The target was a PaaI family thioesterase from Pseudomonadota, possibly a single domain of the full protein, and the binder was a 114-residue nanobody.

Target sequence: MLALPEGYVPFHRSGPFLDLVGPLYERLDGDSLLLGLRVEDRHCNRRGFVHGGLLVTLADLVLGYNLVRRGGNGGGITVNLSTDFAGSARPGDWLEARADVQKASGSVAFANCYICVGERRIVRASGIFHIPAPRS

Starting nanobody: QVQLVESGGGLVQAEGSLRLSCLVSGDSIDNALLGWYRQAPGKQREFVARIFDPRYINYADSVRGRFTISKDNSKKTLYLQMGSLQPEDTAVYYCRLRYRRVYWGQGTQVTVSS

Predicted starting complex, target first:
């Protein structure tokens, strides 16, 4: 079993889909939540590269959970998620997703993320989220 | 295979202290995220504290400063030192282990009388 990269621990959230996709890991960097995942054979297409759908899932998760951390008690509802696939990953690679959440006025938020393998950025994604009326 | 058994609960007067323990059997706890949750009657189960290692410890706002989570990897035991207890802390306290899957203990009752 490969050791986790420094600072990562098992993701504290759980659920049927998270457990299906996972195991997921988290690291806190200030106010930012990073998500990590070790690519396994089951995450890959027939050619041995991580499935694009898995990458989209990781992007959606990192964006959504970072919205919750930045003050959205109910979190955001994904309205749009645009994903650019610039590279690939293989079993054994560590995927790291990092979000850049920008607060917008009203009930809409904009956010971006990158997914990397080491220093290599393999995904750029952007999302638009509806923020349900908070209890504030 | 993994089993979690809580102990240390009981009846205590307000401002008192209790120490909860959770013994994990079936595997090591070195790579697991361990935590305490509680459920008061009529309420949903809520997060209390979690620990992975000395650099990853989190508390709910309602218990910060009063409760201390710790663990002993060699004894496979998770602890919760509860101080300055109030009636609002009355609940069944559950141990949770998160690694690939989530495991829960059976719970231990803590009752704080006024």
């Amino acid at each position: 079993m490969l050791a986790l990269p420094e600072g990562y621990v098992p993701f504290h959230r759980s659920g049927p889909f998270l457990d299906l996709v996972g195991p997921l890991y988290e690291r806190l960097d200030g106010d930012s939540l990073l998500l990590g995942l070790r690519v396994e054979d089951r995450h890959c297409n027939r050619r041995g590269f991580v499935h694009g759908g898995l990458l989209v899932t990781l992007a959606d998760l990192v964006l959504g959970y970072n919205l919750v951390r930045r003050g959205g008690n109910g979190g955001g509802i994904t309205v749009n998620l645009s994903t650019d696939f610039a590279g690939s990953a293989r079993p054994g690679d560590w995927l790291e997703a990092r979000a850049d959440v920008q607060k917008a006025s009203g009930s809409v938020a904009f956010a971006n993320c990158y997914i990397c393998v080491g220093e290599r950025r393999i995904v750029r994604a952007s999302g638009i989220f509806h923020i349900p009326a908070p209890r504030s | 295979q993994v089993q979690l058994v809580e102990s240390g609960g009981g009846l205590v007067q307000a401002e008192g202290s209790l120490r909860l323990s959770c013994l994990v059997s079936g595997d090591s706890i070195d790579n697991a995220l361990l935590g305490w949750y509680r459920q008061a009657p009529g309420k949903q189960r809520e997060f209390v504290a979690r620990i992975f290692d000395p650099r990853y410890i989190n508390y709910a706002d309602s218990v910060r400063g009063r409760f201390t989570i710790s663990k002993d990897n060699s004894k496979k035991t998770l602890y919760l030192q509860m101080g300055s207890l109030q009636p609002e802390d009355t609940a069944v306290y559950y141990c949770r282990l998160r690694y690939r899957r989530v495991y829960w203990g059976q719970g231990t009752q803590v009752t704080v009388s006024s």

The site centered on a loop stretch from the target's Val9 to Ser14, bordered by loop residues Glu6 and Pro23, helical Asp19 and Arg42, and strand residues Glu26 and Leu28. Numbering is sequential along each chain, without an antibody scheme. All structures and binding effects here were computed, and none was tested experimentally.

## Step 1: V102A

Predicted affinity decreased with this CDR3 swap. Val102 had packed against the target's Ser14, and the alanine variant gave no reliable model of the complex. The smaller side chain may have left that edge less well covered in this background. The starting design remained the current lead.

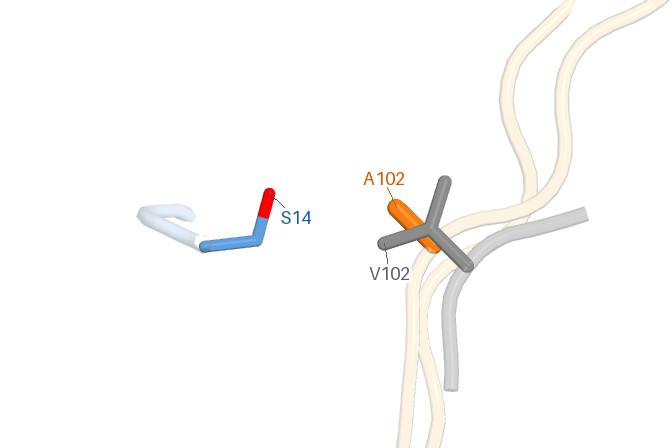
V102A beside the target's Ser14, with the old side chain gray, the new one orange and target residues blue. Here and below, any dashes link polar atoms that lie close in one sampled model; the text goes by what most predictions agree on, which may be fewer bonds.

## Step 2: N31Y

This CDR1 swap was predicted to be very damaging and was dropped. Asn31 had only grazed the target's Pro10, and the variant could not be placed with confidence. So faint a contact does not explain the loss, though an aromatic ring may have suited the loop poorly.

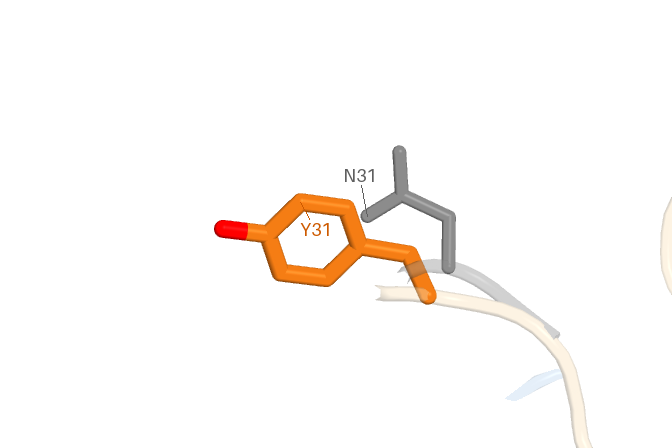
N31Y overlaid on the earlier pose, with no target residue near enough to draw.

## Step 3: R50E and R100H

Together these swaps lowered predicted affinity, and neither was kept. Arg50 in CDR2 had rested against the target's His12, and Arg100 in CDR3 against Pro23. The variant's binding mode was uncertain. Both replacements shortened the side chain and the first reversed its charge, but their effects could not be separated.

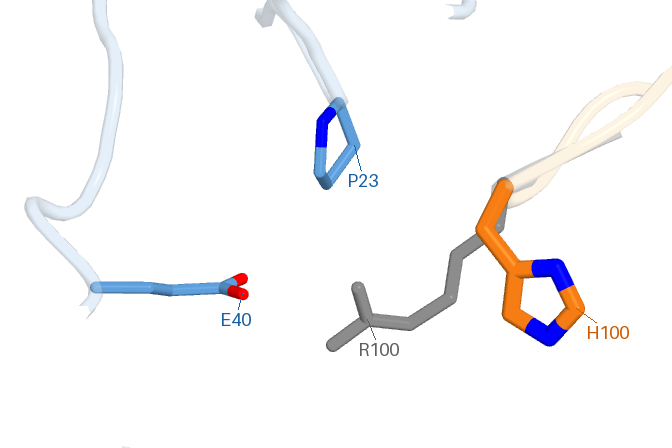
R100H overlaid on the earlier pose, near the target's Pro23 and Glu40.

## Step 4: R98G

Predicted affinity fell sharply, so the current lead stood. Arg98 in CDR3 had hydrogen-bonded to the backbone of the target's Phe11 and Arg13 and formed a salt bridge with Asp19. Glycine has no side chain to do any of this, which probably explains why no dependable pose emerged.

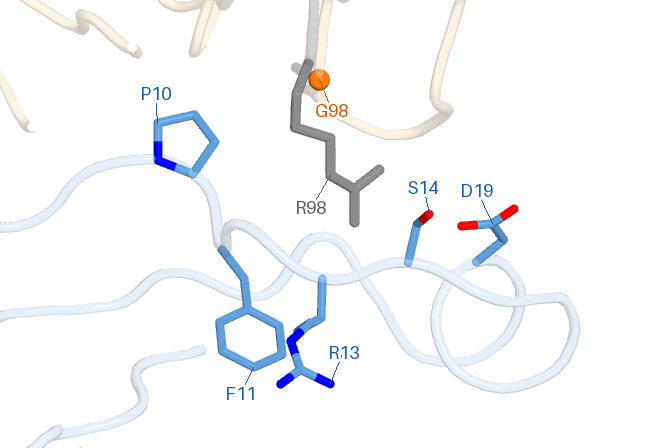
R98G with the target's Pro10, Phe11, Arg13, Ser14 and Asp19.

## Step 5: R96N

The swap was predicted to be very harmful and was discarded. Arg96 in CDR3 had made hydrogen bonds to the target's His12 backbone and to Ser14, whereas the variant had no convincing fit. Asparagine can also donate hydrogen bonds, but it is neutral and was probably too short to reach these partners.

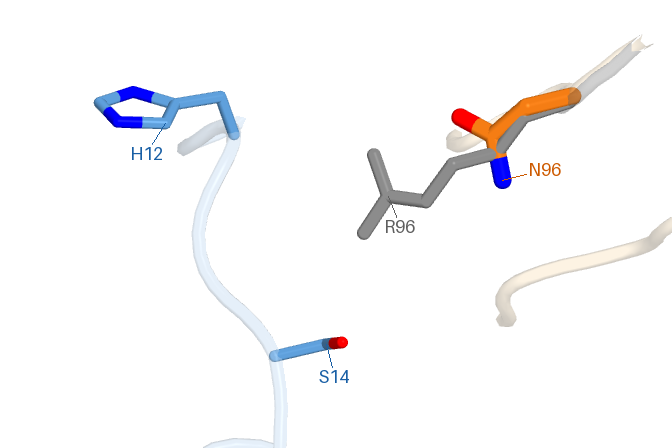
R96N overlaid on the earlier pose, beside the target's His12 and Ser14.

## Step 6: F52V, R55T and R96K

A large drop in predicted affinity ruled out this combination. In CDR2, Phe52 had covered the target's Val9 and Pro10, and Arg55 had formed a salt bridge with Glu6. Valine offers less nonpolar surface and threonine no charge, while lysine at 96 lacks arginine's broad hydrogen-bonding head. The complex was not modeled reliably, and no single swap could be blamed.

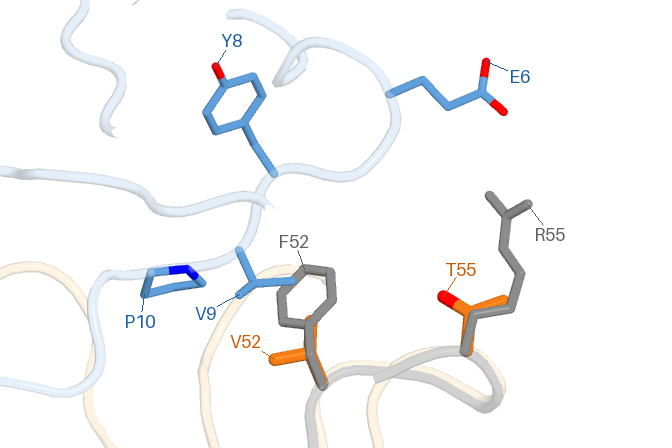
F52V and R55T with the target's Glu6, Tyr8, Val9 and Pro10.

## Step 7: Y99R

This CDR3 swap was predicted to be tolerated, with essentially no change, and the current lead stayed. Tyr99 had packed on the target's Met1, whereas arginine merely brushed Pro10. The Met1 contact therefore seemed dispensable.

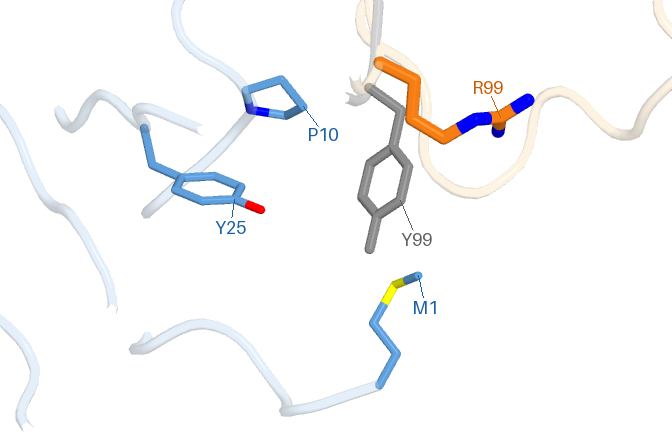
Y99R with the target's Met1, Pro10 and Tyr25.

## Step 8: R96N and Y99V

The pair was predicted to be highly damaging and was set aside. It removed the side chains that had bonded to the target's His12 and Ser14 and touched Met1, leaving the pose unresolved. R96N had already caused a large predicted loss alone, so little could be learned about valine at 99.

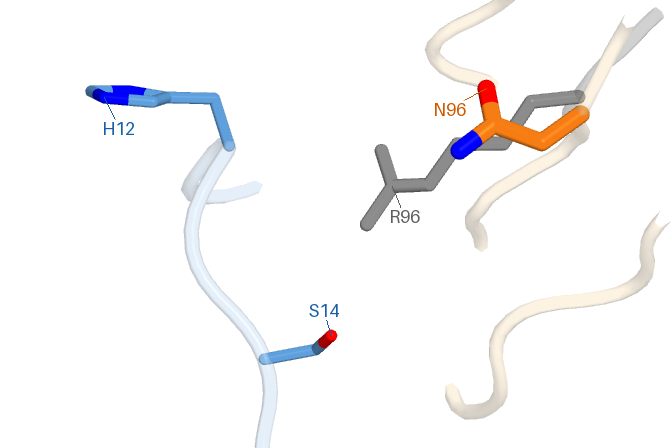
R96N with the target's His12 and Ser14.

## Step 9: Y99G

Predicted affinity increased, and this variant became the current lead. Tyrosine's packing on the target's Met1 gave way to marginal contact between glycine and Pro10. The binder's Arg100 also came close to the target's Arg42, a normally unfavorable pairing of like charges. These contacts do not explain the gain. Glycine may have allowed CDR3 a shape unavailable with tyrosine or arginine.

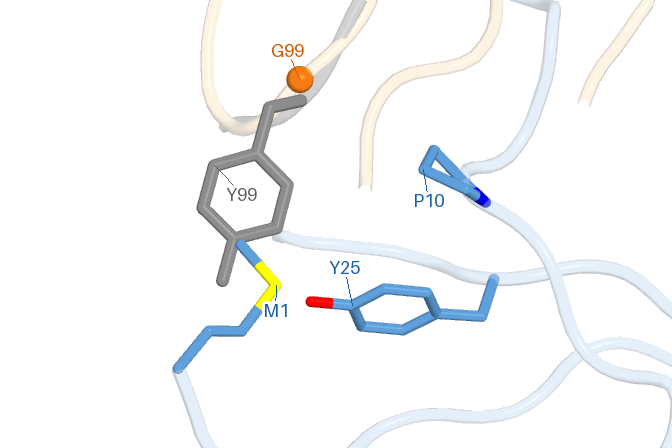
Y99G with the target's Met1, Pro10 and Tyr25.

## Step 10: L33F and G99L

These swaps were predicted to be very harmful, and the Gly99 design remained the current lead. Leu33 in CDR1 had nestled against the target's Pro10 and His12, with Gly99 just skimming Pro10. The variant gave no trustworthy pose. Added bulk at either position could have crowded the target loop.

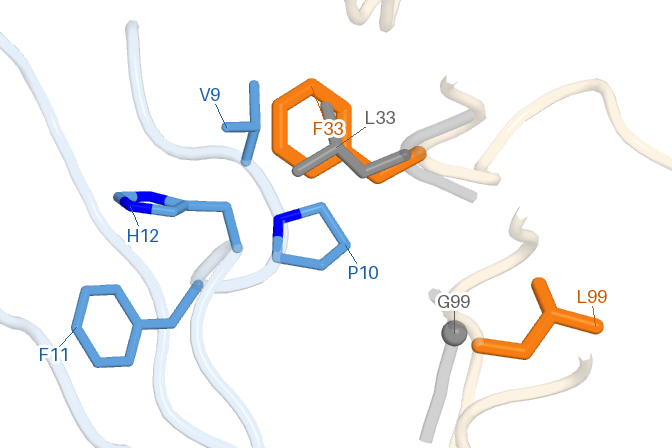
L33F and G99L overlaid on the earlier pose, with the target's Val9 through His12.

## Step 11: N58Q and R98K

This pair was predicted to be advantageous, and both swaps joined Gly99 in the current lead. In CDR2, Asn58 had scarcely reached the target's Leu28, while the longer glutamine packed against it. Lys98 kept the hydrogen bond to the target's Phe11 backbone and lay against Ser14, but gave up the Arg13 bond and the Asp19 salt bridge.

Neither swap could be credited alone. Set beside R98G, the result suggested that position 98 needed a long donor reaching the target backbone more than it needed the salt bridge.

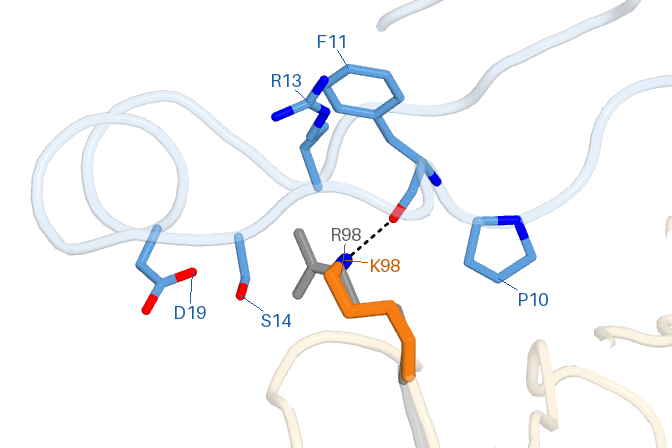
R98K with the target's Pro10, Phe11, Arg13, Ser14 and Asp19.

## Step 12: L33F, Y56S and Q58W

Predicted affinity decreased steeply, and all three swaps were dropped. Tyr56 in CDR2 had packed on the target's Val9 and Leu28 and hydrogen-bonded to Glu26. Serine retains a hydroxyl but loses the ring and its reach. The other swaps put larger rings where Leu33 had met Pro10 and His12 and where Gln58 had met Leu28. With no credible pose, the cause remained open.

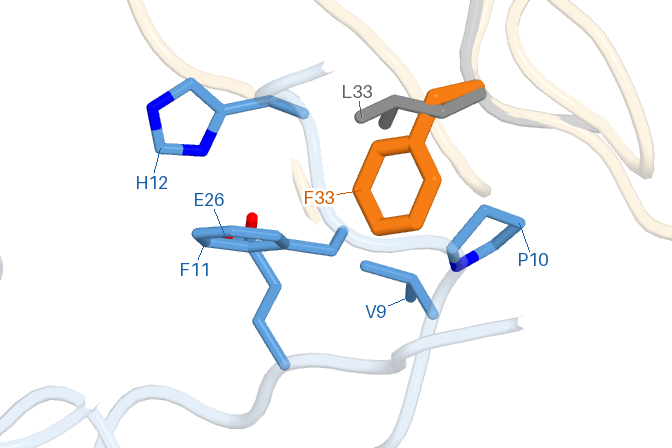
L33F overlaid on the earlier pose, with the target's Val9 through His12 and Glu26.

## Step 13: Y56R

The swap was predicted to be strongly damaging and was not adopted. Arginine might seem a natural partner for the target's Glu26, but in the model it packed on Gly7 and Val9 and hydrogen-bonded to the Tyr8 backbone. Tyrosine's contacts with Glu26 and Leu28 disappeared, as did the salt bridge from the binder's Arg55 to the target's Glu6. The new contacts apparently could not compensate.

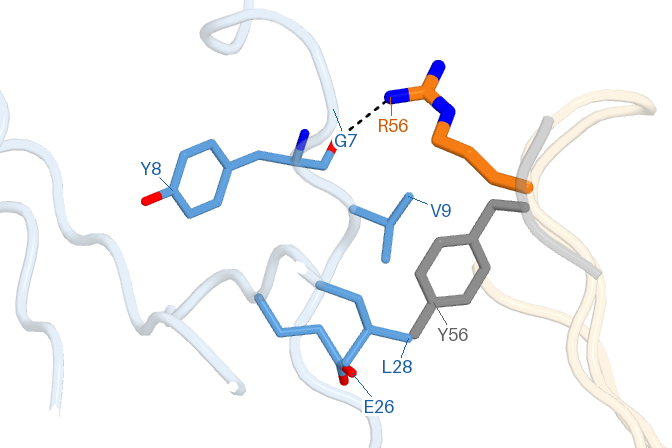
Y56R with the target's Gly7, Tyr8, Val9, Glu26 and Leu28.

## Step 14: Y56M

Methionine brought a large decrease in predicted affinity, and the current lead kept Tyr56. The variant's placement was uncertain. Methionine is nonpolar enough for the target's Val9 and Leu28 but has no hydroxyl for Glu26. Along with the serine and arginine variants, this suggested that the patch favored a rigid ring with a polar tip.

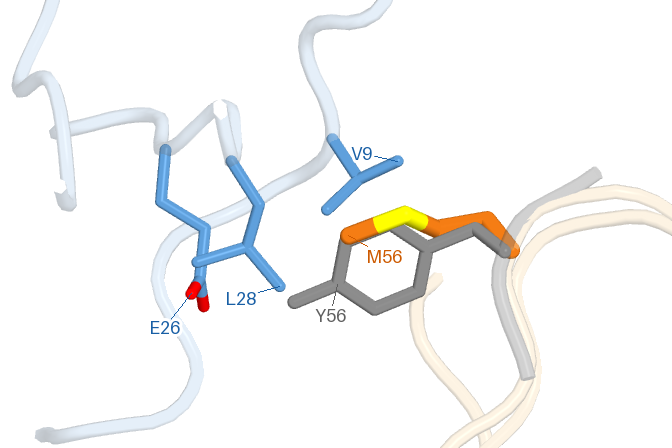
Y56M with the target's Val9, Glu26 and Leu28.

## Step 15: N31L, R101Y and V102A

Together these swaps were predicted to be helpful, and all were carried forward. Arg101 in CDR3 had made no consistent contact, whereas tyrosine packed against the target's Asp19. Leu31, like asparagine, only grazed Pro10. Val102 by now made just slight contact with Ser14, as did alanine, which may be why the cost seen in step 1 was not apparent. The new tyrosine packing was a plausible source of the gain, but no variant isolated it.

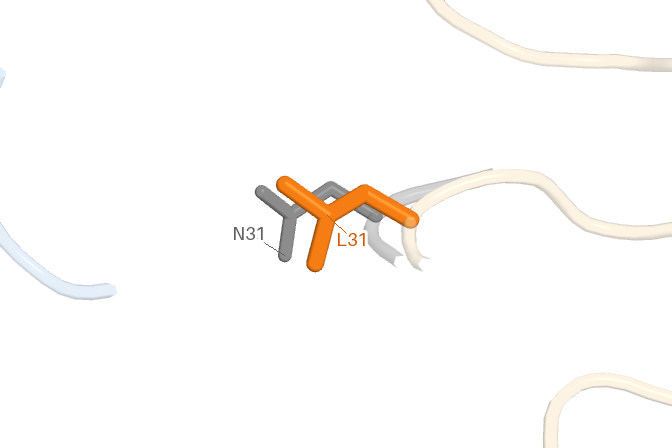
N31L, with no target residue near enough to draw.

## Final design

The design from step 15 was the best overall, carrying N31L, N58Q, R98K, Y99G, R101Y and V102A. Its predicted affinity was far higher than at the start, and its interface was modeled with confidence.

Final nanobody: QVQLVESGGGLVQAEGSLRLSCLVSGDSIDLALLGWYRQAPGKQREFVARIFDPRYIQYADSVRGRFTISKDNSKKTLYLQMGSLQPEDTAVYYCRLKGRYAYWGQGTQVTVSS

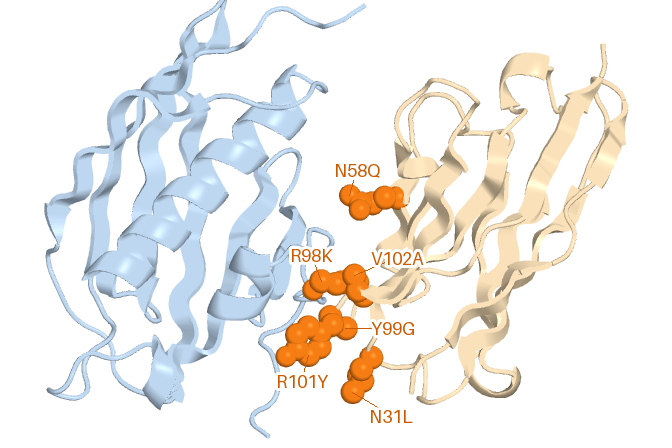
The final complex, with the target pale blue, the binder pale orange and side chains differing from the start as orange spheres.

## What the target wants

The predictions favored long, positively charged CDR3 donors reaching the target's loop backbone: Arg96 for His12 and nearby Ser14, and lysine or arginine at 98 for Phe11. They also favored Tyr56, with its ring on the target's Val9 and Leu28 and its hydroxyl at Glu26. Single swaps gave the clearest support for these positions.

The binder's Leu33, Phe52, Arg50 and Arg100 packed on the target's Val9, Pro10, His12 and Pro23, while Arg55 paired with Glu6. These were changed only in combinations, so their individual importance stayed uncertain. Glycine was the preferred residue at 99, and Gln58 and Tyr101 arrived within favorable sets of swaps.

The predictions argued against short side chains at 96 or 98, replacing Tyr56 and placing tyrosine at 31, and less firmly against enlarging Leu33.